How can a small protein get a grip on a surface crowded with positive charge? On the protein component of ribonuclease P from Acidobacteriota, the site in question mixed arginines and lysines with aromatic side chains, spread over helices, strands and loops. Burying a nonpolar surface generally pays, but stripping water from a charge beside it carries a cost.

The target sequence was: MKVSSESFPKSARLLKHADFDRVYRAGQRHFSSNMSVFFLRRMEKQEQAKDAGPRIGLTVGRALGGAVMRNRIRRRMRAAVRKQLAKLRQPVDVVFNPRKSAAEMDFGALTNEIGQAFAAITAGRNSMRSVKQ

The binder, a 94-residue miniprotein, started as: SLDIENMSVEELMAKIKELKAEIAEKEEKGEDDTELMKLADALFDQLAVLERQTPAGRRRAARGKREAIAAYLYAKFIADFYYGGGDDDDDYDD

Backbone model:
Amino acid sequence: MKVSSESFPKSARLLKHADFDRVYRAGQRHFSSNMSVFFLRRMEKQEQAKDAGPRIGLTVGRALGGAVMRNRIRRRMRAAVRKQLAKLRQPVDVVFNPRKSAAEMDFGALTNEIGQAFAAITAGRNSMRSVKQ
Amino acid sequence: SLDIENMSVEELMAKIKELKAEIAEKEEKGEDDTELMKLADALFDQLAVLERQTPAGRRRAARGKREAIAAYLYAKFIADFYYGGGDDDDDYDD
Repeated sequence: MKVSSESFPKSARLLKHADFDRVYRAGQRHFSSNMSVFFLRRMEKQEQAKDAGPRIGLTVGRALGGAVMRNRIRRRMRAAVRKQLAKLRQPVDVVFNPRKSAAEMDFGALTNEIGQAFAAITAGRNSMRSVKQ
Repeated sequence: SLDIENMSVEELMAKIKELKAEIAEKEEKGEDDTELMKLADALFDQLAVLERQTPAGRRRAARGKREAIAAYLYAKFIADFYYGGGDDDDDYDD
């Protein structure tokens, strides 16, 4: 059951090539079974009016298949991201690079993997800042 | 198993080129390339280490992480697999 009341709005989308490039160059990496995830926190001092929440980017490589396969991967990834988006409330840019397996894997498992990525992004920040000294 | 910490810039670049071809082949076949991607990431991290050991590399790093040549090369390496970056579509399943 889809419980999210929010659509995947443009304000939560990472759309510009330059923003993807910045995340790849300067971001952290989270590699998991069915996707690579890149992320970069935005600096608060340089925030614009729309810098309060996450921005999600998705790239599906041409090598993963033809248009039908890539569109299937895109649709599944977007649906799964939407189900998990509430978990991430930070000004962070996130880029998902799914593998071909994302087209056919169990959708619940796909959703969980994305949720784990978002949790790792959130927990890593908390762990680094406060836990040990 | 590679001894990355002792590889020269030239050796790192050669291995990165080899990995790029291998990853491209696996992506076309739908095969798992996770460990190859992790290895490539480690090679680019070592390039950044070596870059910071030079005066010019230290100056670039001082201006920002994304100013490093290693960061540029990594972004290009990733972009060559994925072309066109924007998330530009509405959700199909909704």

All structures and changes in binding were computed by a predictive model, and none was measured in the laboratory. Each step altered the best binder so far, the parent sequence, and was compared with it.

## Step 1: Positions 51 and 78

Changing glutamate 51 to glutamine and isoleucine 78 to arginine made predicted binding far weaker. The binder's Glu51 had no stable partner, whereas Ile78, in its fourth helix, rested against target Tyr24 and Phe38. The variant could not be placed reliably. A charge forced against those rings was the likelier culprit, although the substitutions were not separated.

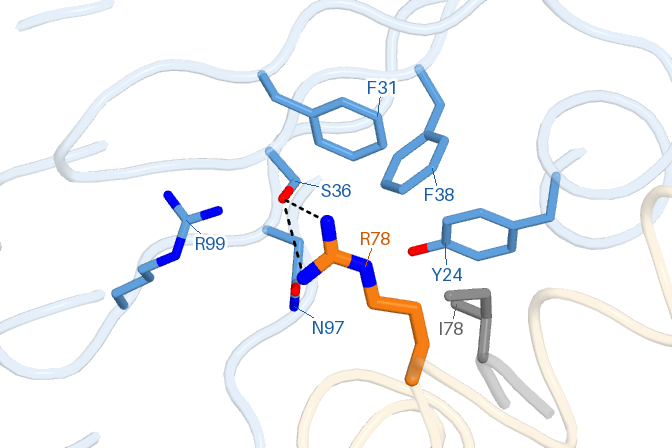
Isoleucine 78 to arginine near target Tyr24 and Phe38, with the old side chain gray, the new one orange and target residues blue. These views use one predicted model apiece and draw its polar contacts as dashes; some don't hold up in repeat predictions, and the text doesn't count them.

## Step 2: Positions 66 and 74

Arginine 66 to glutamate, with tyrosine 74 to phenylalanine, ranked higher. The binder's Arg66 had sat in a loop close to the like charge of target Arg22. Glutamate removed that pairing and kept a backbone hydrogen bond to target Arg25, while the new phenylalanine still lay against target Arg29 and Phe38. Relief of repulsion was a plausible reason, but the binder also shifted, and neither substitution could take sole credit. Both entered the parent sequence.

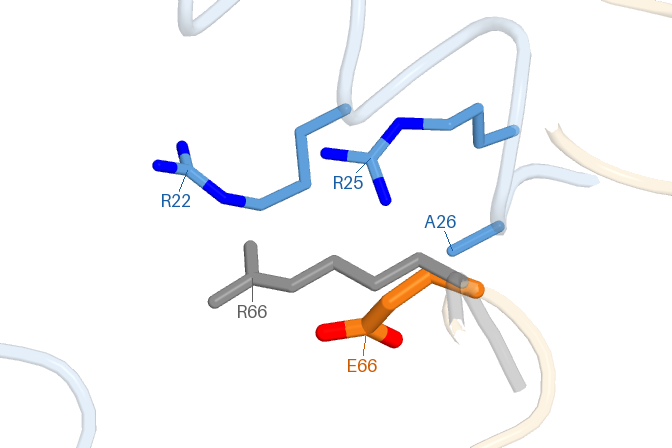
Arginine 66 to glutamate beside target Arg22, Arg25 and Ala26.

## Step 3: Positions 38 and 78

The calculation strongly disfavored lysine 38 to arginine combined with isoleucine 78 to valine. The arginine, in the binder's second helix, stayed on target Phe31 and added a hydrogen bond to its backbone. Valine still touched target Tyr24 and Phe38, perhaps less snugly with one carbon fewer. Farther away, the binder's acidic tail lost contacts with target His17, Arg62 and Arg74.

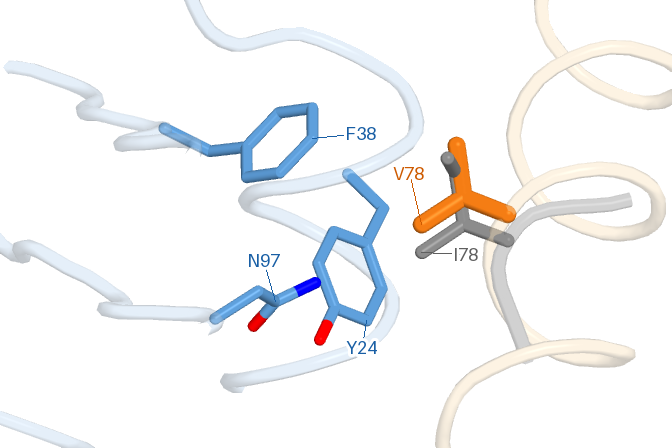
Isoleucine 78 to valine with target Tyr24, Phe38 and Asn97.

## Step 4: Positions 42 and 91

With alanine 42 changed to tyrosine and aspartate 91 to valine, the design was much less likely to bind, by the model. The alanine had only grazed target Val131, and the aspartate had brushed target Leu15, Phe20 and Arg78. No dependable arrangement emerged for the variant, and such faint contacts did not explain so large a loss.

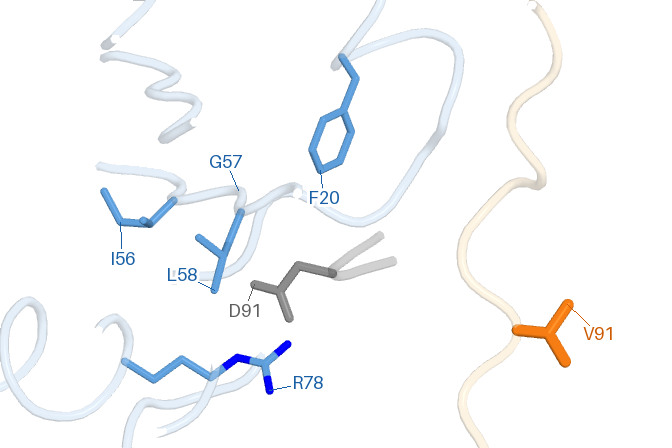
Aspartate 91 to valine, overlaid on the parent's pose, near target Phe20, Leu58 and Arg78.

## Step 5: Position 27

Glutamate 27 to leucine, on its own, strengthened predicted binding. The glutamate, in the binder's first helix, had scarcely reached target Ala63, while leucine settled against target Leu64. A nonpolar side chain probably suited this nonpolar stretch of loop better than a carboxylate. Binder Tyr82 also gained contacts with target Thr59 and Val60, although some contacts elsewhere disappeared. Leu27 was carried forward.

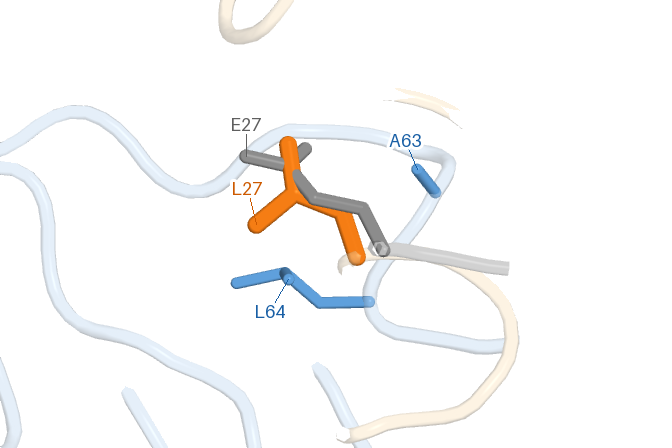
Glutamate 27 to leucine beside target Ala63 and Leu64.

## Step 6: Positions 28 and 78

Glutamate 28 to lysine plus isoleucine 78 to methionine was computed to be unfavorable. Position 28 remained at the fringe of target Ala63 and Lys100, and methionine kept the contacts with target Tyr24 and Phe38, but the binder moved and its Tyr82 left target Val60. Either a positive charge near a target lysine or a more flexible side chain on the rings could have been responsible.

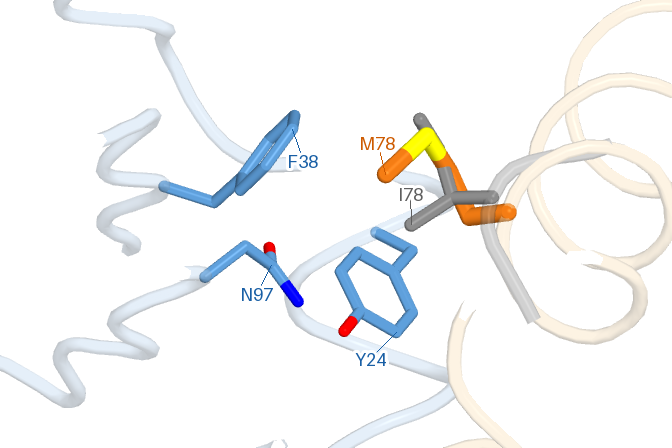
Isoleucine 78 to methionine with target Tyr24, Phe38 and Asn97.

## Step 7: Position 38

The single substitution of lysine 38 to phenylalanine ranked far lower. The new ring retained the contact with target Phe31 and also reached target Met128 and Arg129, while binder Tyr82 lost target Val60. These changes did not readily account for the size of the drop. Touching more of the target was no guarantee of a better prediction.

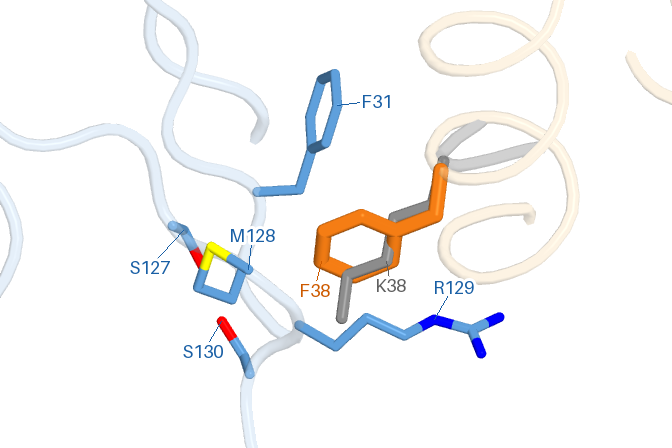
Lysine 38 to phenylalanine near target Phe31, Met128 and Arg129.

## Step 8: Position 30

Predicted binding became much weaker on changing glycine 30 to tryptophan. The glycine lay in the loop after the binder's first helix, just within reach of target Lys100, and the model found no convincing placement for the variant. Glycine can adopt backbone angles that other residues resist, so tryptophan may have distorted the turn or simply lacked room.

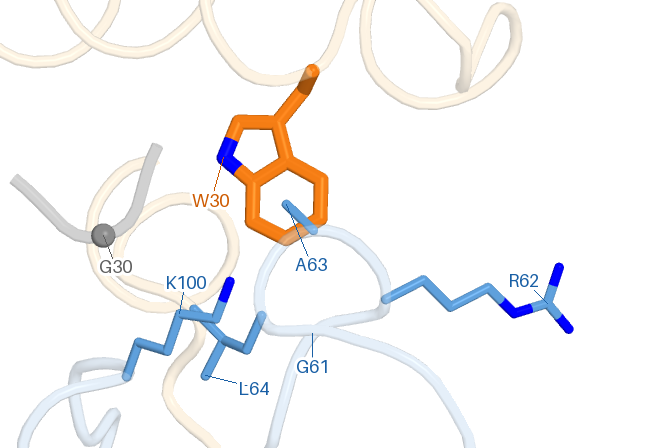
Glycine 30 to tryptophan, overlaid on the parent's pose, near target Arg62, Ala63, Leu64 and Lys100.

## Step 9: Positions 41 and 75

Aspartate 41 to glycine, together with alanine 75 to tyrosine, was heavily disfavored by the calculation. Position 41 gave up a salt bridge to target Arg29 and packing against Arg29 and Phe31, leaving a backbone hydrogen bond to the arginine. Where the alanine had touched target Tyr24, tyrosine also reached Asp21 and Arg25, and the binder shifted. Glycine may have loosened the second helix, or tyrosine may have crowded the interface.

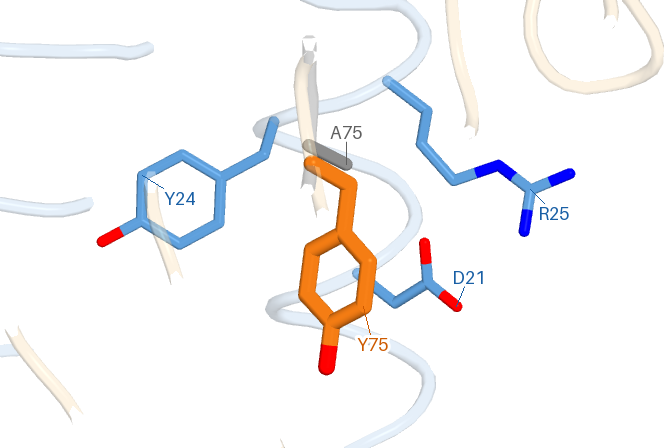
Alanine 75 to tyrosine against target Asp21, Tyr24 and Arg25.

## Step 10: Position 78

Tested alone, isoleucine 78 to valine ranked lower than the parent sequence. Valine still met target Tyr24 and Phe38, but the binder repositioned and its Tyr82 lost target Thr59 and Val60. Removing a single carbon was therefore enough to matter, possibly because isoleucine set how the fourth helix lay across the target.

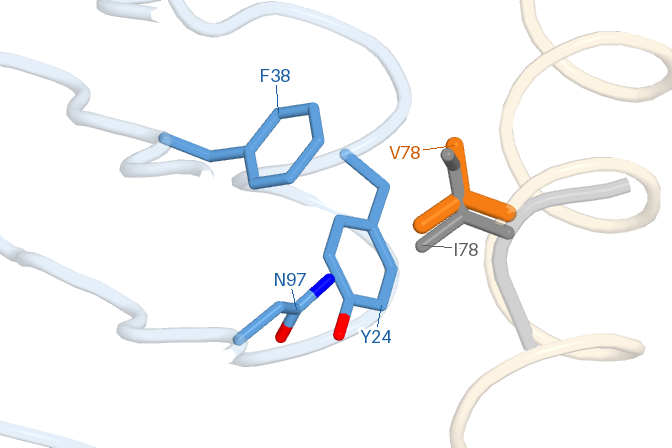
Isoleucine 78 to valine beside target Tyr24, Phe38 and Asn97.

## Step 11: Positions 28 and 66

Glutamate 28 to aspartate and glutamate 66 to serine left the design less likely to bind, by the model. The shorter acid no longer brushed target Lys100. Serine lost both the packing and the backbone hydrogen bond with target Arg25. Binder Glu67 formed a salt bridge to that arginine instead, apparently without making up the difference.

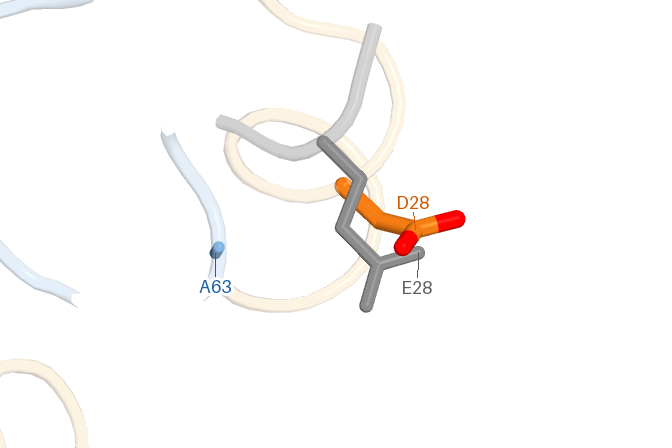
Glutamate 28 to aspartate near target Ala63.

## Step 12: Positions 33 and 82

Pairing aspartate 33 to asparagine with tyrosine 82 to arginine was computed to be highly unfavorable. At position 33, a salt bridge to target Arg99 became a hydrogen bond. The tyrosine had covered target Thr59, Val60 and Asn97; in a shifted complex, arginine kept Thr59 and hydrogen-bonded to target Tyr24. Both substitutions made the binder more positive, which probably suited this basic surface poorly.

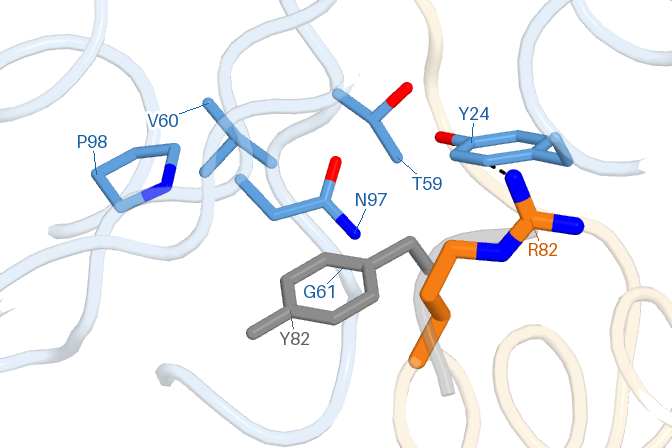
Tyrosine 82 to arginine among target Tyr24, Thr59, Val60 and Asn97.

## Step 13: Positions 72 and 78

Tyrosine 72 to isoleucine with isoleucine 78 to glutamine gave far weaker predicted binding. In the parent, the tyrosine leaned on target Arg25 and the isoleucine on target Tyr24 and Phe38. The variant's position was too uncertain to assign contacts. A polar amide seemed a poor match for those rings, though losing the tyrosine may also have contributed.

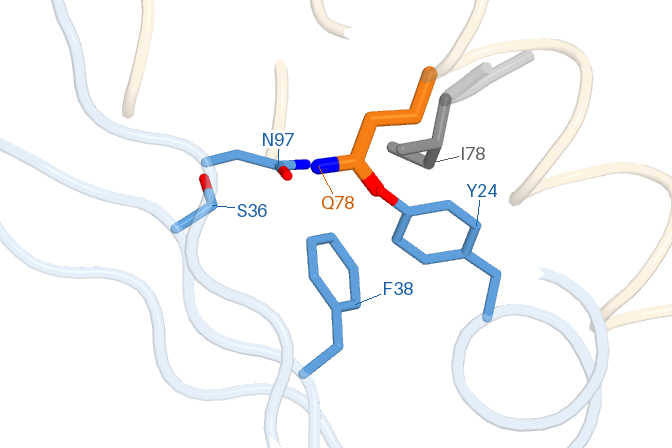
Isoleucine 78 to glutamine, overlaid on the parent's pose, near target Tyr24 and Phe38.

## Step 14: Positions 28 and 88

The calculation disfavored glutamate 28 to lysine alongside aspartate 88 to tyrosine. Position 28 gained a backbone hydrogen bond to target Lys100. In the tail, position 88 traded a hydrogen bond to target His17 for packing against His17 and Phe20. The binder moved, however, and its Tyr82 came away from target Thr59 and Val60. Those losses, or the removal of two negative charges, may have outweighed the gains.

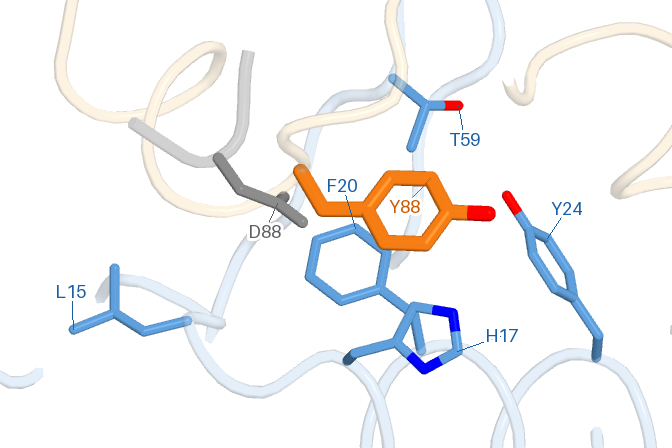
Aspartate 88 to tyrosine near target His17 and Phe20.

## Step 15: Positions 41 and 81

Aspartate 41 to serine and phenylalanine 81 to leucine together made predicted binding stronger. Serine stayed against target Phe31 and hydrogen-bonded to target Arg29 through both side chain and backbone, while binder Asp45 took over the salt bridge. Position 81 remained peripheral, skimming target Ala63 instead of Gly61 and Arg62, but its neighbor Tyr82 gained backbone-to-backbone hydrogen bonds with target Arg62 and Ala63. Either rearrangement could have helped, and both substitutions joined the parent sequence.

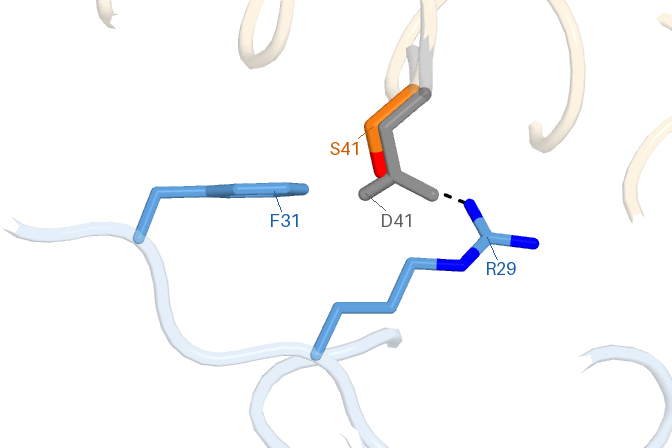
Aspartate 41 to serine beside target Arg29 and Phe31.

## Step 16: Positions 33 and 87

Changing aspartate 33 to asparagine and aspartate 87 to glutamate left the ranking essentially unchanged, so the parent sequence stayed. Asparagine still lay against target Arg99, with a hydrogen bond replacing the salt bridge, and position 87 lost only a glancing contact with target Arg62. This tolerance suggested that arginine at position 82 had been the larger problem in step 12.

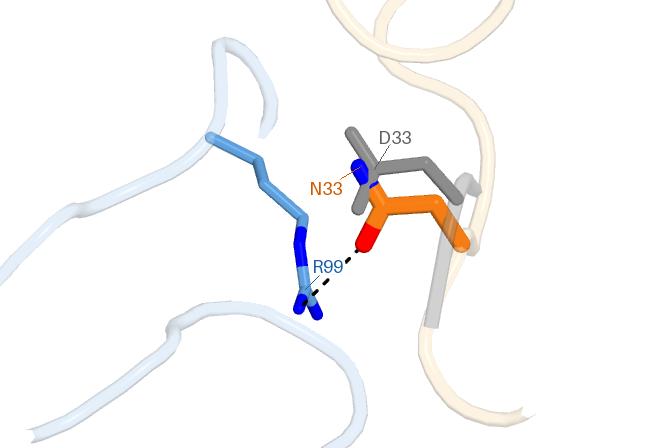
Aspartate 33 to asparagine beside target Arg99.

## Step 17: Positions 37 and 66

Methionine 37 to isoleucine, combined with glutamate 66 to aspartate, ranked lower. Either residue at position 37 touched target Phe31. In this parent, binder Glu66 made a salt bridge to target Arg22 and a backbone hydrogen bond to target Arg25, whereas aspartate held no lasting contact. Reach thus appeared to matter as well as charge, although the other substitution could not be ruled out.

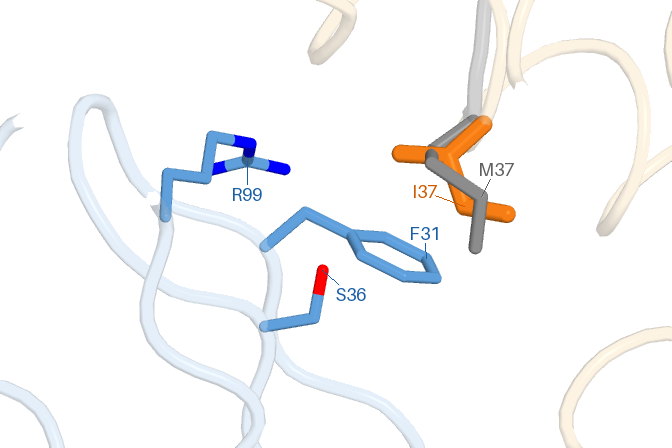
Methionine 37 to isoleucine near target Phe31, Ser36 and Arg99.

## Step 18: Positions 65 and 82

Predicted binding was about the same after lysine 65 to tyrosine and tyrosine 82 to glutamine, and neither was kept. Position 65 stayed on target Ala26 while shedding a positive charge near target Arg129. Glutamine lost the tyrosine's contacts with target Ala63, Leu64, Asn97 and Pro98, but preserved those with Thr59 and the Arg62 backbone and hydrogen-bonded to the Gly61 backbone. Both substitutions may have been neutral, or their effects may have canceled.

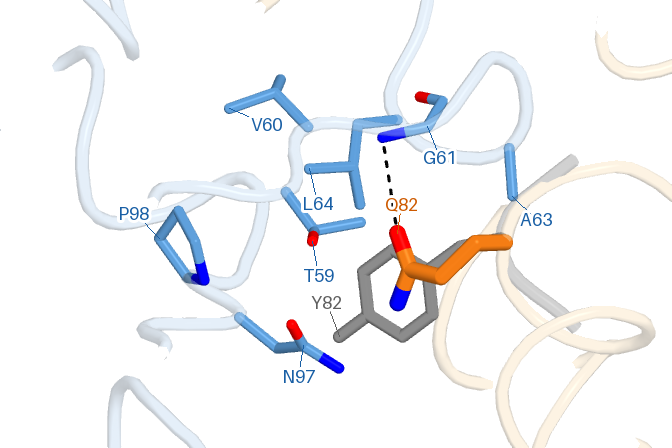
Tyrosine 82 to glutamine among target Thr59, Gly61, Leu64 and Asn97.

## What the target asked of a binder

The best design was the one from step 15, which ranked far higher than the start and had a confidently predicted interface. It combined glutamate 27 to leucine, aspartate 41 to serine, arginine 66 to glutamate, tyrosine 74 to phenylalanine and phenylalanine 81 to leucine.

Its sequence was: SLDIENMSVEELMAKIKELKAEIAEKLEKGEDDTELMKLASALFDQLAVLERQTPAGRRRAARGKEEAIAAYLFAKFIADLYYGGGDDDDDYDD

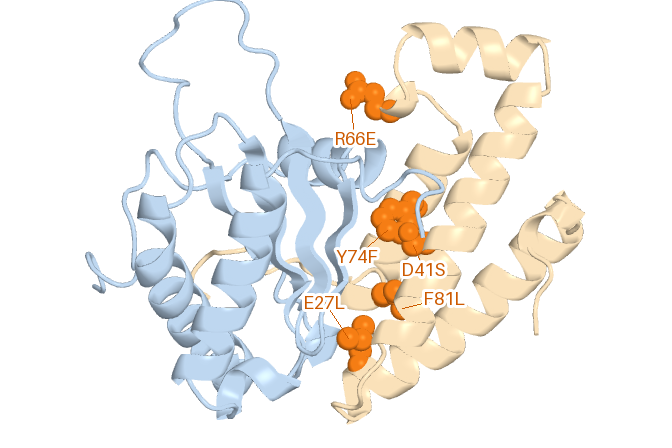
The final complex, with the target pale blue, the binder pale orange and side chains that differ from the start as orange spheres.

The predictions favored a closely fitted nonpolar center, with binder Ile78 on target Tyr24, an aromatic ring at position 74 on target Arg29 and Phe38, and binder Met37 and Lys38 on target Phe31. Every variant that replaced Ile78 ranked lower, although only valine was tested alone. Near target Ala63 and Leu64, leucine was preferred to glutamate at position 27, and position 82 accommodated an uncharged residue able to pack and hydrogen-bond.

Around that center, the calculation favored acidic or polar partners for the target's arginines: the long acid Glu66 for Arg22 and Arg25, Ser41 with Asp45 for Arg29, and aspartate or asparagine at position 33 for Arg99. It disfavored tryptophan at binder position 30 and phenylalanine at 38, and, with the uncertainty of paired substitutions, arginine at 78 or 82, shorter side chains at 66, and tyrosine in place of the small alanines at 42 and 75.